Client: The target is Ribonuclease Z from Flavobacteriales: MDSIKYFNPKTSSELNQLLEKLLVNDFNFNIIINLDNLNDISFLTKIYNLLDLLKKNKKSLVVVSSHLIDKQVNVVPTLSEAYDIIELEEIERDLLS

The starting nanobody is: QVKLEESGGGSVQAGGSLRLSCAASGHGFEIVHSGWFRQVPGKEREGVARIGRASGRTWYADSVRDRFTISQDNAKNTVYLQMNSLKLEDTAIYYCTLLIFIIPEDGEPEEVWGQGTQVTVSS

In silico complex, binder last:
Amino acid sequence: MDSIKYFNPKTSSELNQLLEKLLVNDFNFNIIINLDNLNDISFLTKIYNLLDLLKKNKKSLVVVSSHLIDKQVNVVPTLSEAYDIIELEEIERDLLS
Amino acid sequence: QVKLEESGGGSVQAGGSLRLSCAASGHGFEIVHSGWFRQVPGKEREGVARIGRASGRTWYADSVRDRFTISQDNAKNTVYLQMNSLKLEDTAIYYCTLLIFIIPEDGEPEEVWGQGTQVTVSS
């Protein structure tokens, strides 16, 4: 299993700072972002940009939320489910490489 | 701060059964999956069984499939390994393992290992 980093921003400002940092840096890890504490969906465009970046780097992005529903990014209610998605996607990538 | 308490090991004759337990105590963590590894002295550790916390999905090493059953009681943060039809080659030190996230902080998942429990199978 490649590295996974979990982020739990508590405010929209913290989320925005996180996304700006992740979008401009070159990194090599899978990401889980918890959005349960946040009701603002204005950040979804940046989330989609991050998803595209991670896909190019053969990494996964999963969002933890019990409220958000989305068709582009994987959203699950728990960290355990988020981890399972990443594990399955890494297995699939390894088989196709 | 998570602490694992392992129990249930010991000696048994071939064909017998043992049940291992591993209780996680503490707070500020979320379990991702739980399981067991085993090690025969002088050999590499091998995975035995694993169970996903949320999904309940299980995995077993081929050598123990259909003889061992992993289960969990999530209210007690406890995972169990029922070992039936034990063979001489099952003799090993068994380690409870958890993969957890420390919450609510940012971080990486962490492996937590028990101290190990000796299982000895005799003819």
């Amino acid at each position: 299993m490649d590295s996974i980093k979990y982020f739990n921003p508590k405010t929209s400002s913290e989320l925005n700072q996180l996304l700006e940092k992740l979008l401009v840096n070159d990194f090599n890890f899978n990401i889980i972002i918890n959005l349960d504490n946040l009701n603002d969906i204005s950040f979804l465009t940046k989330i989609y940009n991050l998803l595209d970046l991670l896909k190019k780097n053969k990494k996964s992005l999963v969002v933890v939320s019990s409220h958000l529903i989305d068709k582009q990014v994987n959203v699950v209610p728990t960290l355990s489910e988020a981890y399972d998605i990443i594990e399955l996607e890494e297995i699939e990538r390894d088989l196709l490489s | 701060q998570v602490k694992l308490e392992e129990s249930g090991g010991g000696s048994v004759q071939a064909g017998g059964s043992l049940r291992l337990s591993c209780a996680a105590s503490g707070h500020g963590f979320e379990i991702v999956h739980s399981g067991w590894f085993r090690q025969v002295p002088g050999k590499e550790r091998e995975g035995v069984a694993r169970i996903g916390r949320a999904s309940g999905r299980t995995w077993y090493a081929d050598s123990v499939r259909d003889r061992f059953t992993i289960s969990q009681d999530n209210a007690k943060n406890t995972v169990y390994l029922q070992m039936n039809s034990l063979k001489l080659e099952d003799t090993a030190i068994y380690y409870c393992t958890l993969l957890i996230f420390i919450i609510p902080e940012d971080g990486e998942p962490e492996e937590v290992w028990g101290q190990g429990t000796q299982v000895t199978v005799s003819s």

Consultant: Every structure and every effect on binding discussed here is predicted by computation, not measured.

Client: Numbering each chain sequentially, what does D106T do in the binder's CDR3?

Consultant: Asp106 lies against the target's Phe7 and hydrogen-bonds to the backbone of Asn8. The mutant scores far below the starting design, with no reliable binding arrangement. Threonine's shorter, branched side chain may be unable to make that bond.

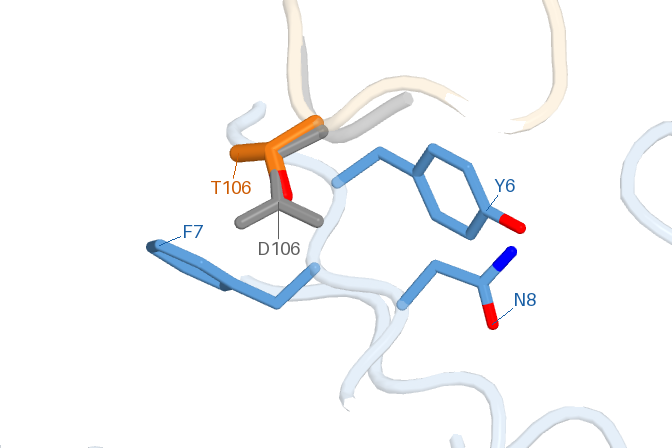
D106T beside target Tyr6, Phe7 and Asn8, with the old side chain gray, the new one orange and target residues blue. Only one of the repeated predictions is pictured each time, with dashes for its possible hydrogen bonds; the description keeps to bonds found in a majority of the models.

Client: What about G52L in CDR2?

Consultant: Gly52 has no lasting contact with the target. The change is predicted to improve binding, so this mutant becomes the parent sequence. Leucine reaches the target's helical Tyr83, Asp84 and Glu87, probably covering surface that glycine leaves bare.

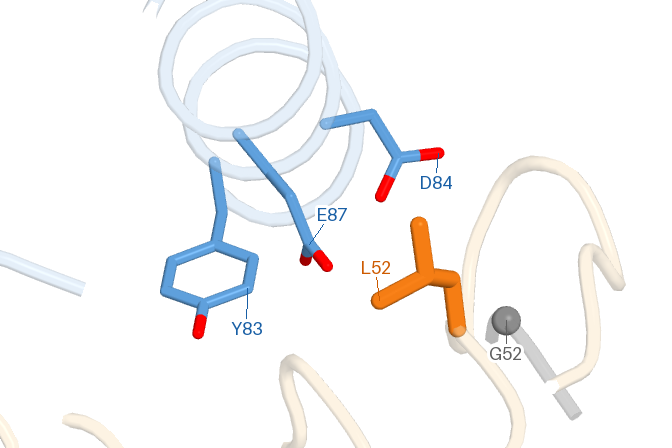
G52L with target Tyr83, Asp84 and Glu87.

Client: And V32F+D106N?

Consultant: Val32, in CDR1, rests on the target's Ser80 and Tyr83, while Asp106 meets Phe7 and Asn8. The pair is expected to hurt badly, and the complex becomes uncertain. Either the added bulk or the lost charge could be responsible.

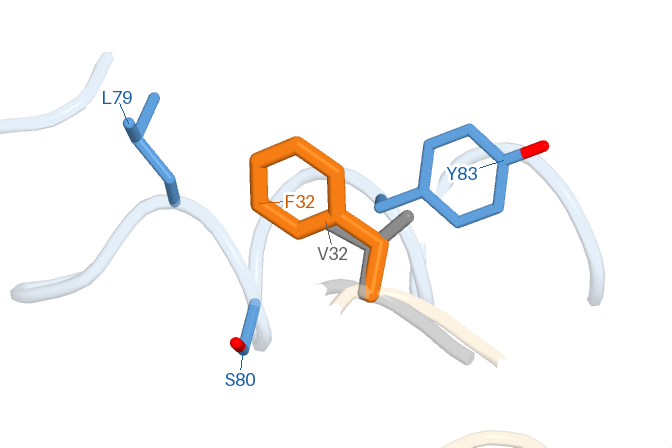
V32F with target Leu79, Ser80 and Tyr83.

Client: How does F101W fare?

Consultant: Phe101, in CDR3, sits against the target's Tyr6 and Leu79. Tryptophan comes out far behind in the prediction, without a dependable placement. Its larger ring may not fit between the target's strand and helix.

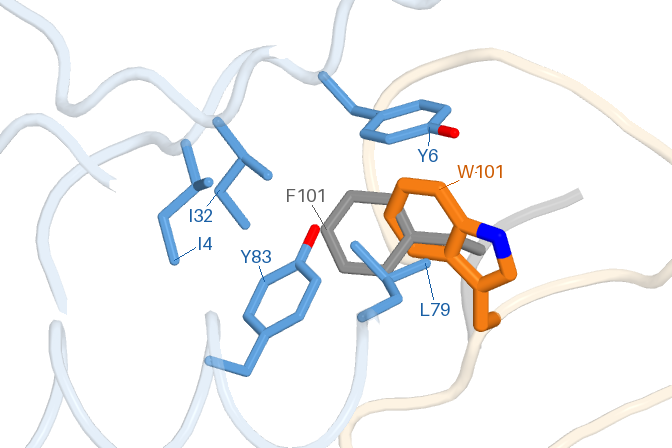
F101W with target Ile4, Tyr6, Ile32, Leu79 and Tyr83.

Client: What happens with E105Q?

Consultant: Glu105, also in CDR3, only grazes the target's Tyr6 and Lys10. The mutant scores far below the parent sequence and cannot be placed with confidence. Such light contacts don't explain this, though attraction to Lys10 may matter.

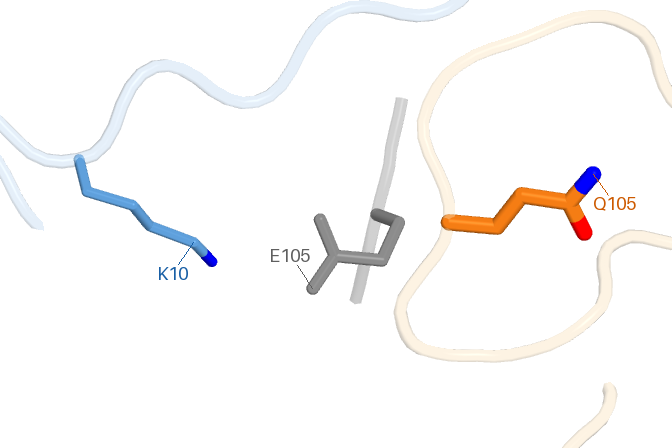
E105Q with target Lys10.

Client: What of P104F+G107Q, in the same loop?

Consultant: Pro104's backbone hydrogen-bonds to the target's Asn8, and Gly107 pairs backbone to backbone with Tyr6. Together the changes are predicted to impair binding severely, leaving no trustworthy complex. Proline restricts a backbone and glycine frees it, so either replacement might reshape the loop.

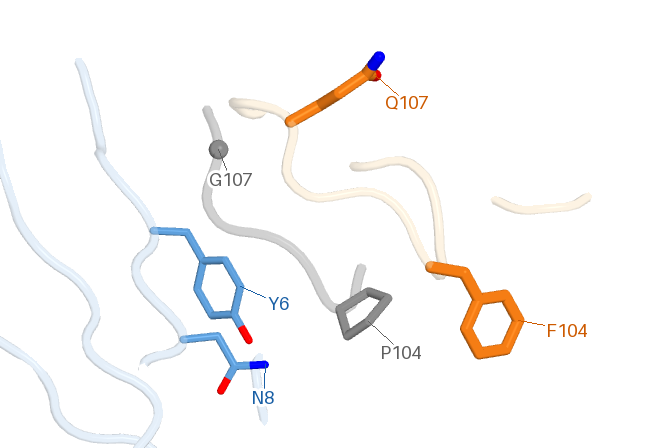
P104F+G107Q with target Tyr6 and Asn8.

Client: Back in CDR2, what does A54Q do?

Consultant: Ala54 nestles against the target's Ser80 and Glu81. Glutamine is expected to hurt greatly, and the binder finds no settled position. A long side chain may lack room so near the helix.

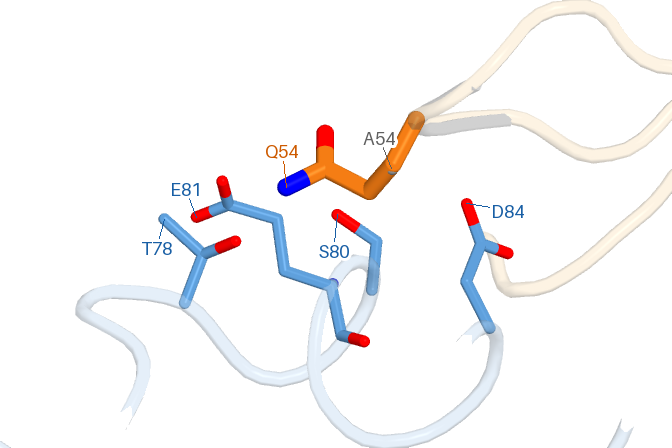
A54Q, laid onto the earlier design's pose, with target Thr78, Ser80, Glu81 and Asp84.

Client: And L99R+G107N?

Consultant: Leu99, in CDR3, leans on the target's Tyr83, and Gly107 makes its backbone bond with Tyr6. This mutant falls far behind in the prediction, with its placement in doubt. The pair alone cannot show which change is responsible.

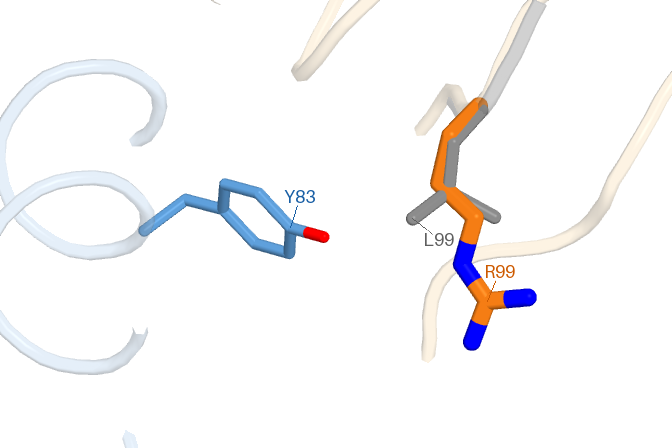
L99R, laid onto the earlier design's pose, with target Tyr83.

Client: How about A54L+P109S?

Consultant: Ala54 touches the target's Ser80 and Glu81, and Pro109, in CDR3, touches Ile4. The mutant scores far below the parent sequence and yields no convincing complex. Crowding at 54 would fit the glutamine result, but losing proline's rigid ring could also contribute.

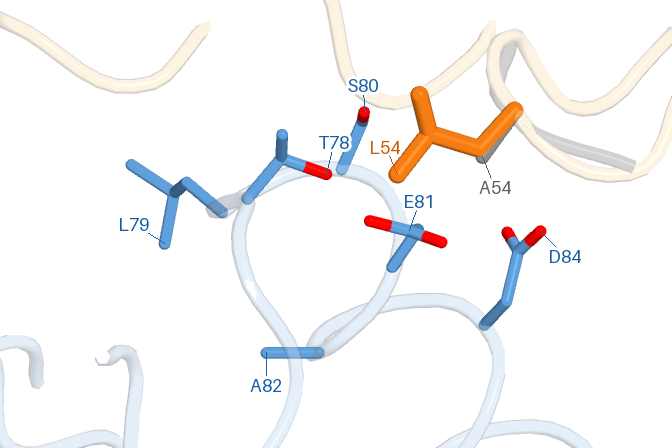
A54L, laid onto the earlier design's pose, with target Thr78, Leu79, Ser80, Glu81, Ala82 and Asp84.

Client: What does L99K do?

Consultant: It replaces the leucine beside the target's Tyr83. Predicted binding is about the same, so the parent sequence stays. Lysine still lies against Tyr83, its hydrocarbon stem probably standing in for leucine. The binder's Glu30 gains a hydrogen bond to the target's Ser80 backbone, and Phe101 now reaches Tyr83, with no net benefit.

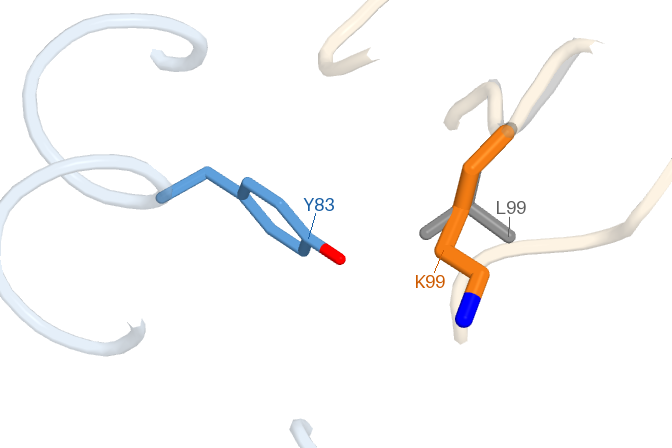
L99K with target Tyr83.

Client: And G107N by itself?

Consultant: Gly107 supplies the backbone pairing with the target's Tyr6. Asparagine is predicted to impair binding heavily, and no reliable arrangement emerges. This change alone could therefore account for the L99R+G107N result. The loop may need glycine's small size or flexibility here.

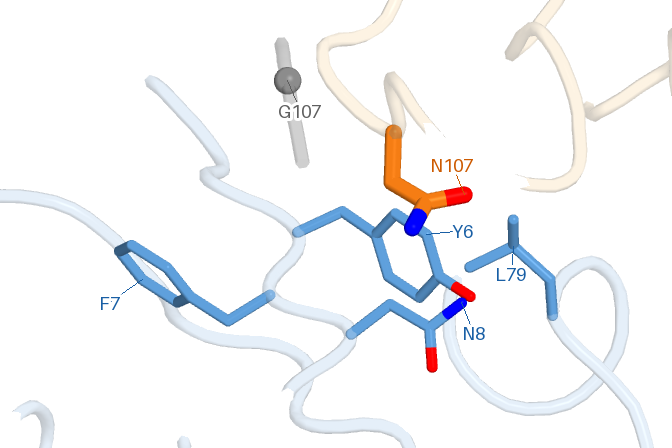
G107N, laid onto the earlier design's pose, with target Tyr6, Phe7, Asn8 and Leu79.

Client: What about V32I?

Consultant: Val32 contacts the target's Ser80 and Tyr83. Isoleucine comes out far behind in the prediction, with an unresolved binding position. It is only one carbon larger, which suggests a tight fit, consistent with the mutant carrying phenylalanine here.

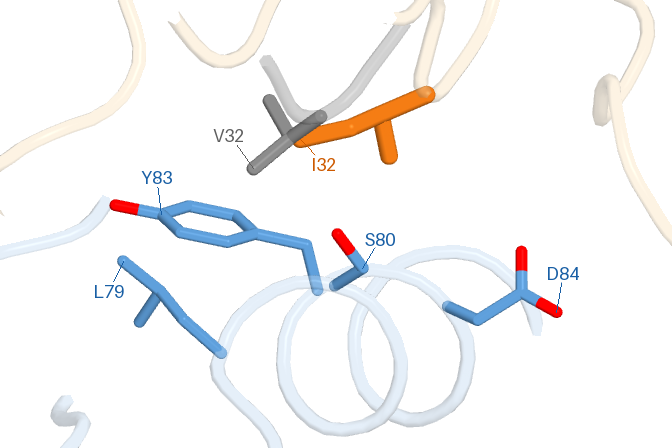
V32I with target Leu79, Ser80, Tyr83 and Asp84.

Client: How does D106P compare?

Consultant: Asp106 has its contact with the target's Phe7 and its bond to the Asn8 backbone. Proline is expected to hurt, though less than threonine. It keeps the Phe7 contact but loses the hydrogen bond, which probably explains the drop. Its rigidity may help preserve the loop's shape.

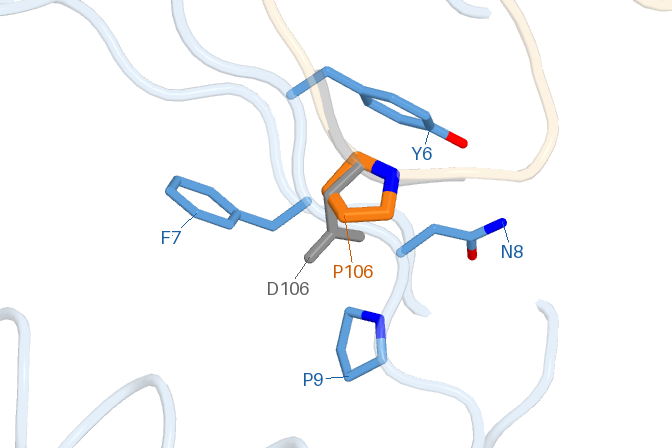
D106P with target Tyr6, Phe7, Asn8 and Pro9.

Client: What happens with H33K in CDR1?

Consultant: His33 rests against the target's Tyr83 and hydrogen-bonds to it. The mutant scores above the parent sequence and takes its place. Lysine keeps both interactions and adds a salt bridge to the target's Glu87, so a long, positive side chain seems to suit this acidic helix.

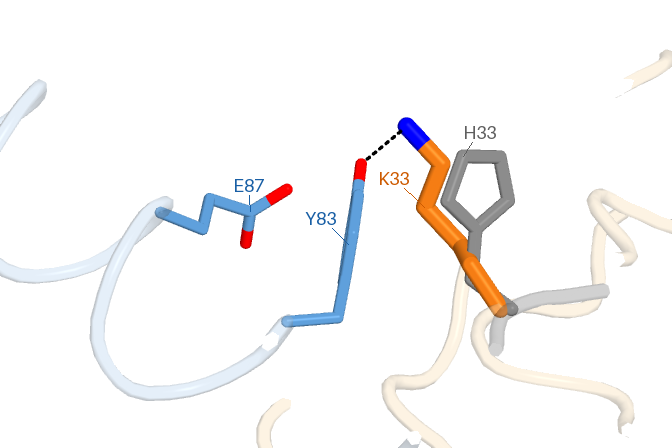
H33K with target Tyr83 and Glu87.

Client: And L99V+G107W?

Consultant: Leu99 adjoins the target's Tyr83, and Gly107 pairs with Tyr6. The prediction puts this mutant far behind. Both contacts survive, and the binder's Arg57 gains one with the target's Leu88, but Lys33 loses its hydrogen bond to Tyr83 and Pro104 its bond to Asn8. The binder may shift to accommodate tryptophan, although valine could share the blame.

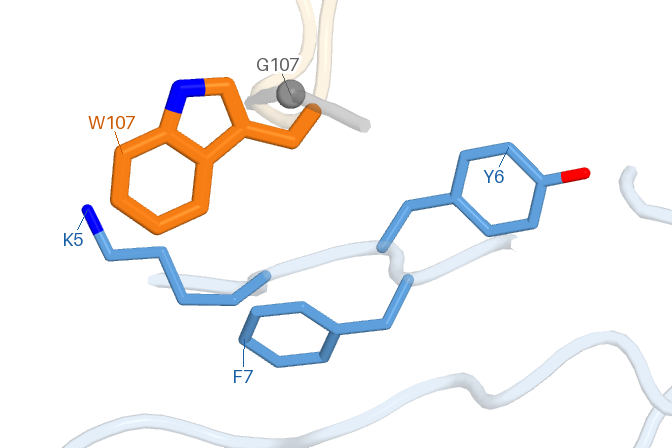
G107W with target Lys5, Tyr6 and Phe7.

Client: What of R53H+F101Y?

Consultant: Arg53, in CDR2, lies along the target's Ser80, and Phe101 meets Tyr6 and Leu79. The pair is predicted to impair binding sharply, with no credible complex. Tyrosine's hydroxyl may sit poorly among nonpolar neighbors, but the loss of arginine is not tested separately.

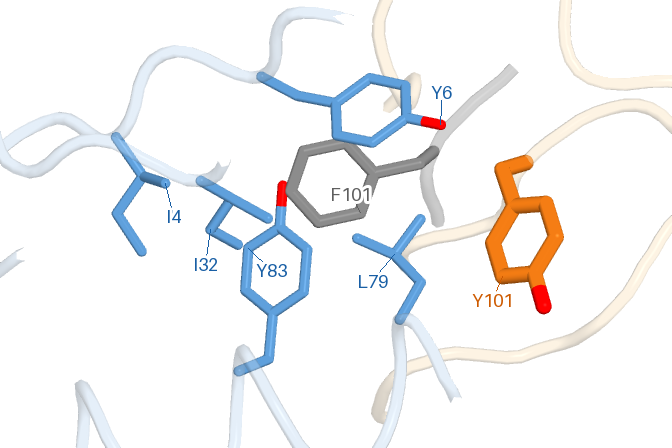
F101Y with target Ile4, Tyr6, Ile32, Leu79 and Tyr83.

Client: How does P104E+E110Q fare?

Consultant: Pro104 has its backbone bond to the target's Asn8, while Glu110, also in CDR3, has no persistent target contact. The mutant comes out ahead in the prediction and becomes the parent sequence. Glu104 trades the Asn8 bond for a backbone hydrogen bond and a salt bridge with the target's Lys10, while Gln110 stays clear of the target. The binder's Glu30 gains a hydrogen bond to Ser80, and Phe101 reaches the target's Ile4 and Ile32. The new charge pair is a plausible cause, but neither change is tested alone.

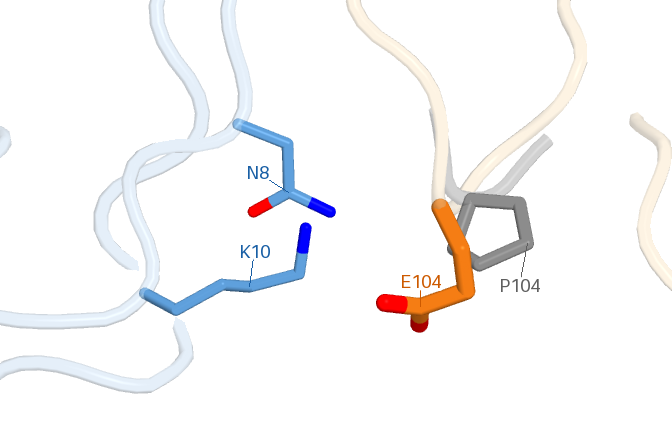
P104E with target Asn8 and Lys10.

Client: Which design is best overall?

Consultant: The one carrying H33K+G52L+P104E+E110Q, which scores far above the start and has a confidently predicted interface: QVKLEESGGGSVQAGGSLRLSCAASGHGFEIVKSGWFRQVPGKEREGVARILRASGRTWYADSVRDRFTISQDNAKNTVYLQMNSLKLEDTAIYYCTLLIFIIEEDGEPQEVWGQGTQVTVSS

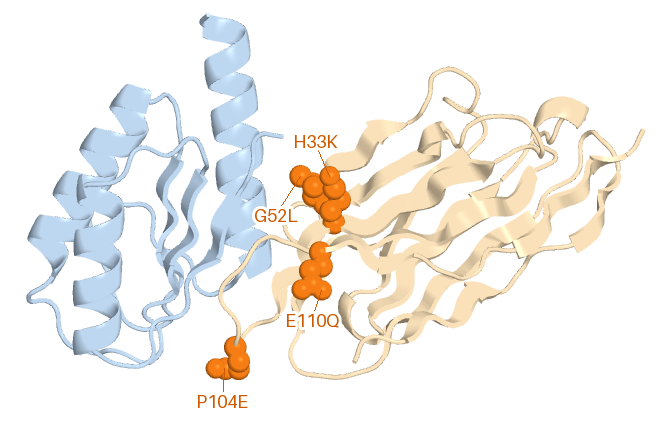
The whole final complex, with the target pale blue, the binder pale orange and side chains that differ from the start as orange spheres.

Client: So what does this target want from a binder?

Consultant: The predictions favor covering two neighboring surfaces. On the target's helix, they favor small side chains at binder positions 32 and 54, near Ser80, and leucine at 52, across Tyr83, Asp84 and Glu87. Lysine suits 33, although in the final model it keeps only its Tyr83 interactions and the binder's Arg57 makes the salt bridge to Glu87. Position 99 accepts leucine or lysine against Tyr83.

Along the target's N-terminal strand and the loop after it, they favor a CDR3 that keeps its backbone hydrogen bonds, with glycine at 107 opposite Tyr6 and aspartate at 106 bonding to Asn8. Glutamate is favored near Lys10 at 105, and probably at 104. Phenylalanine at 101 links the two surfaces through the target's Ile4, Tyr6, Ile32 and Leu79.

The changes to avoid, by these predictions, are added bulk at 32, 54, 101 or 107 and loss of the acidic side chains at 105 and 106.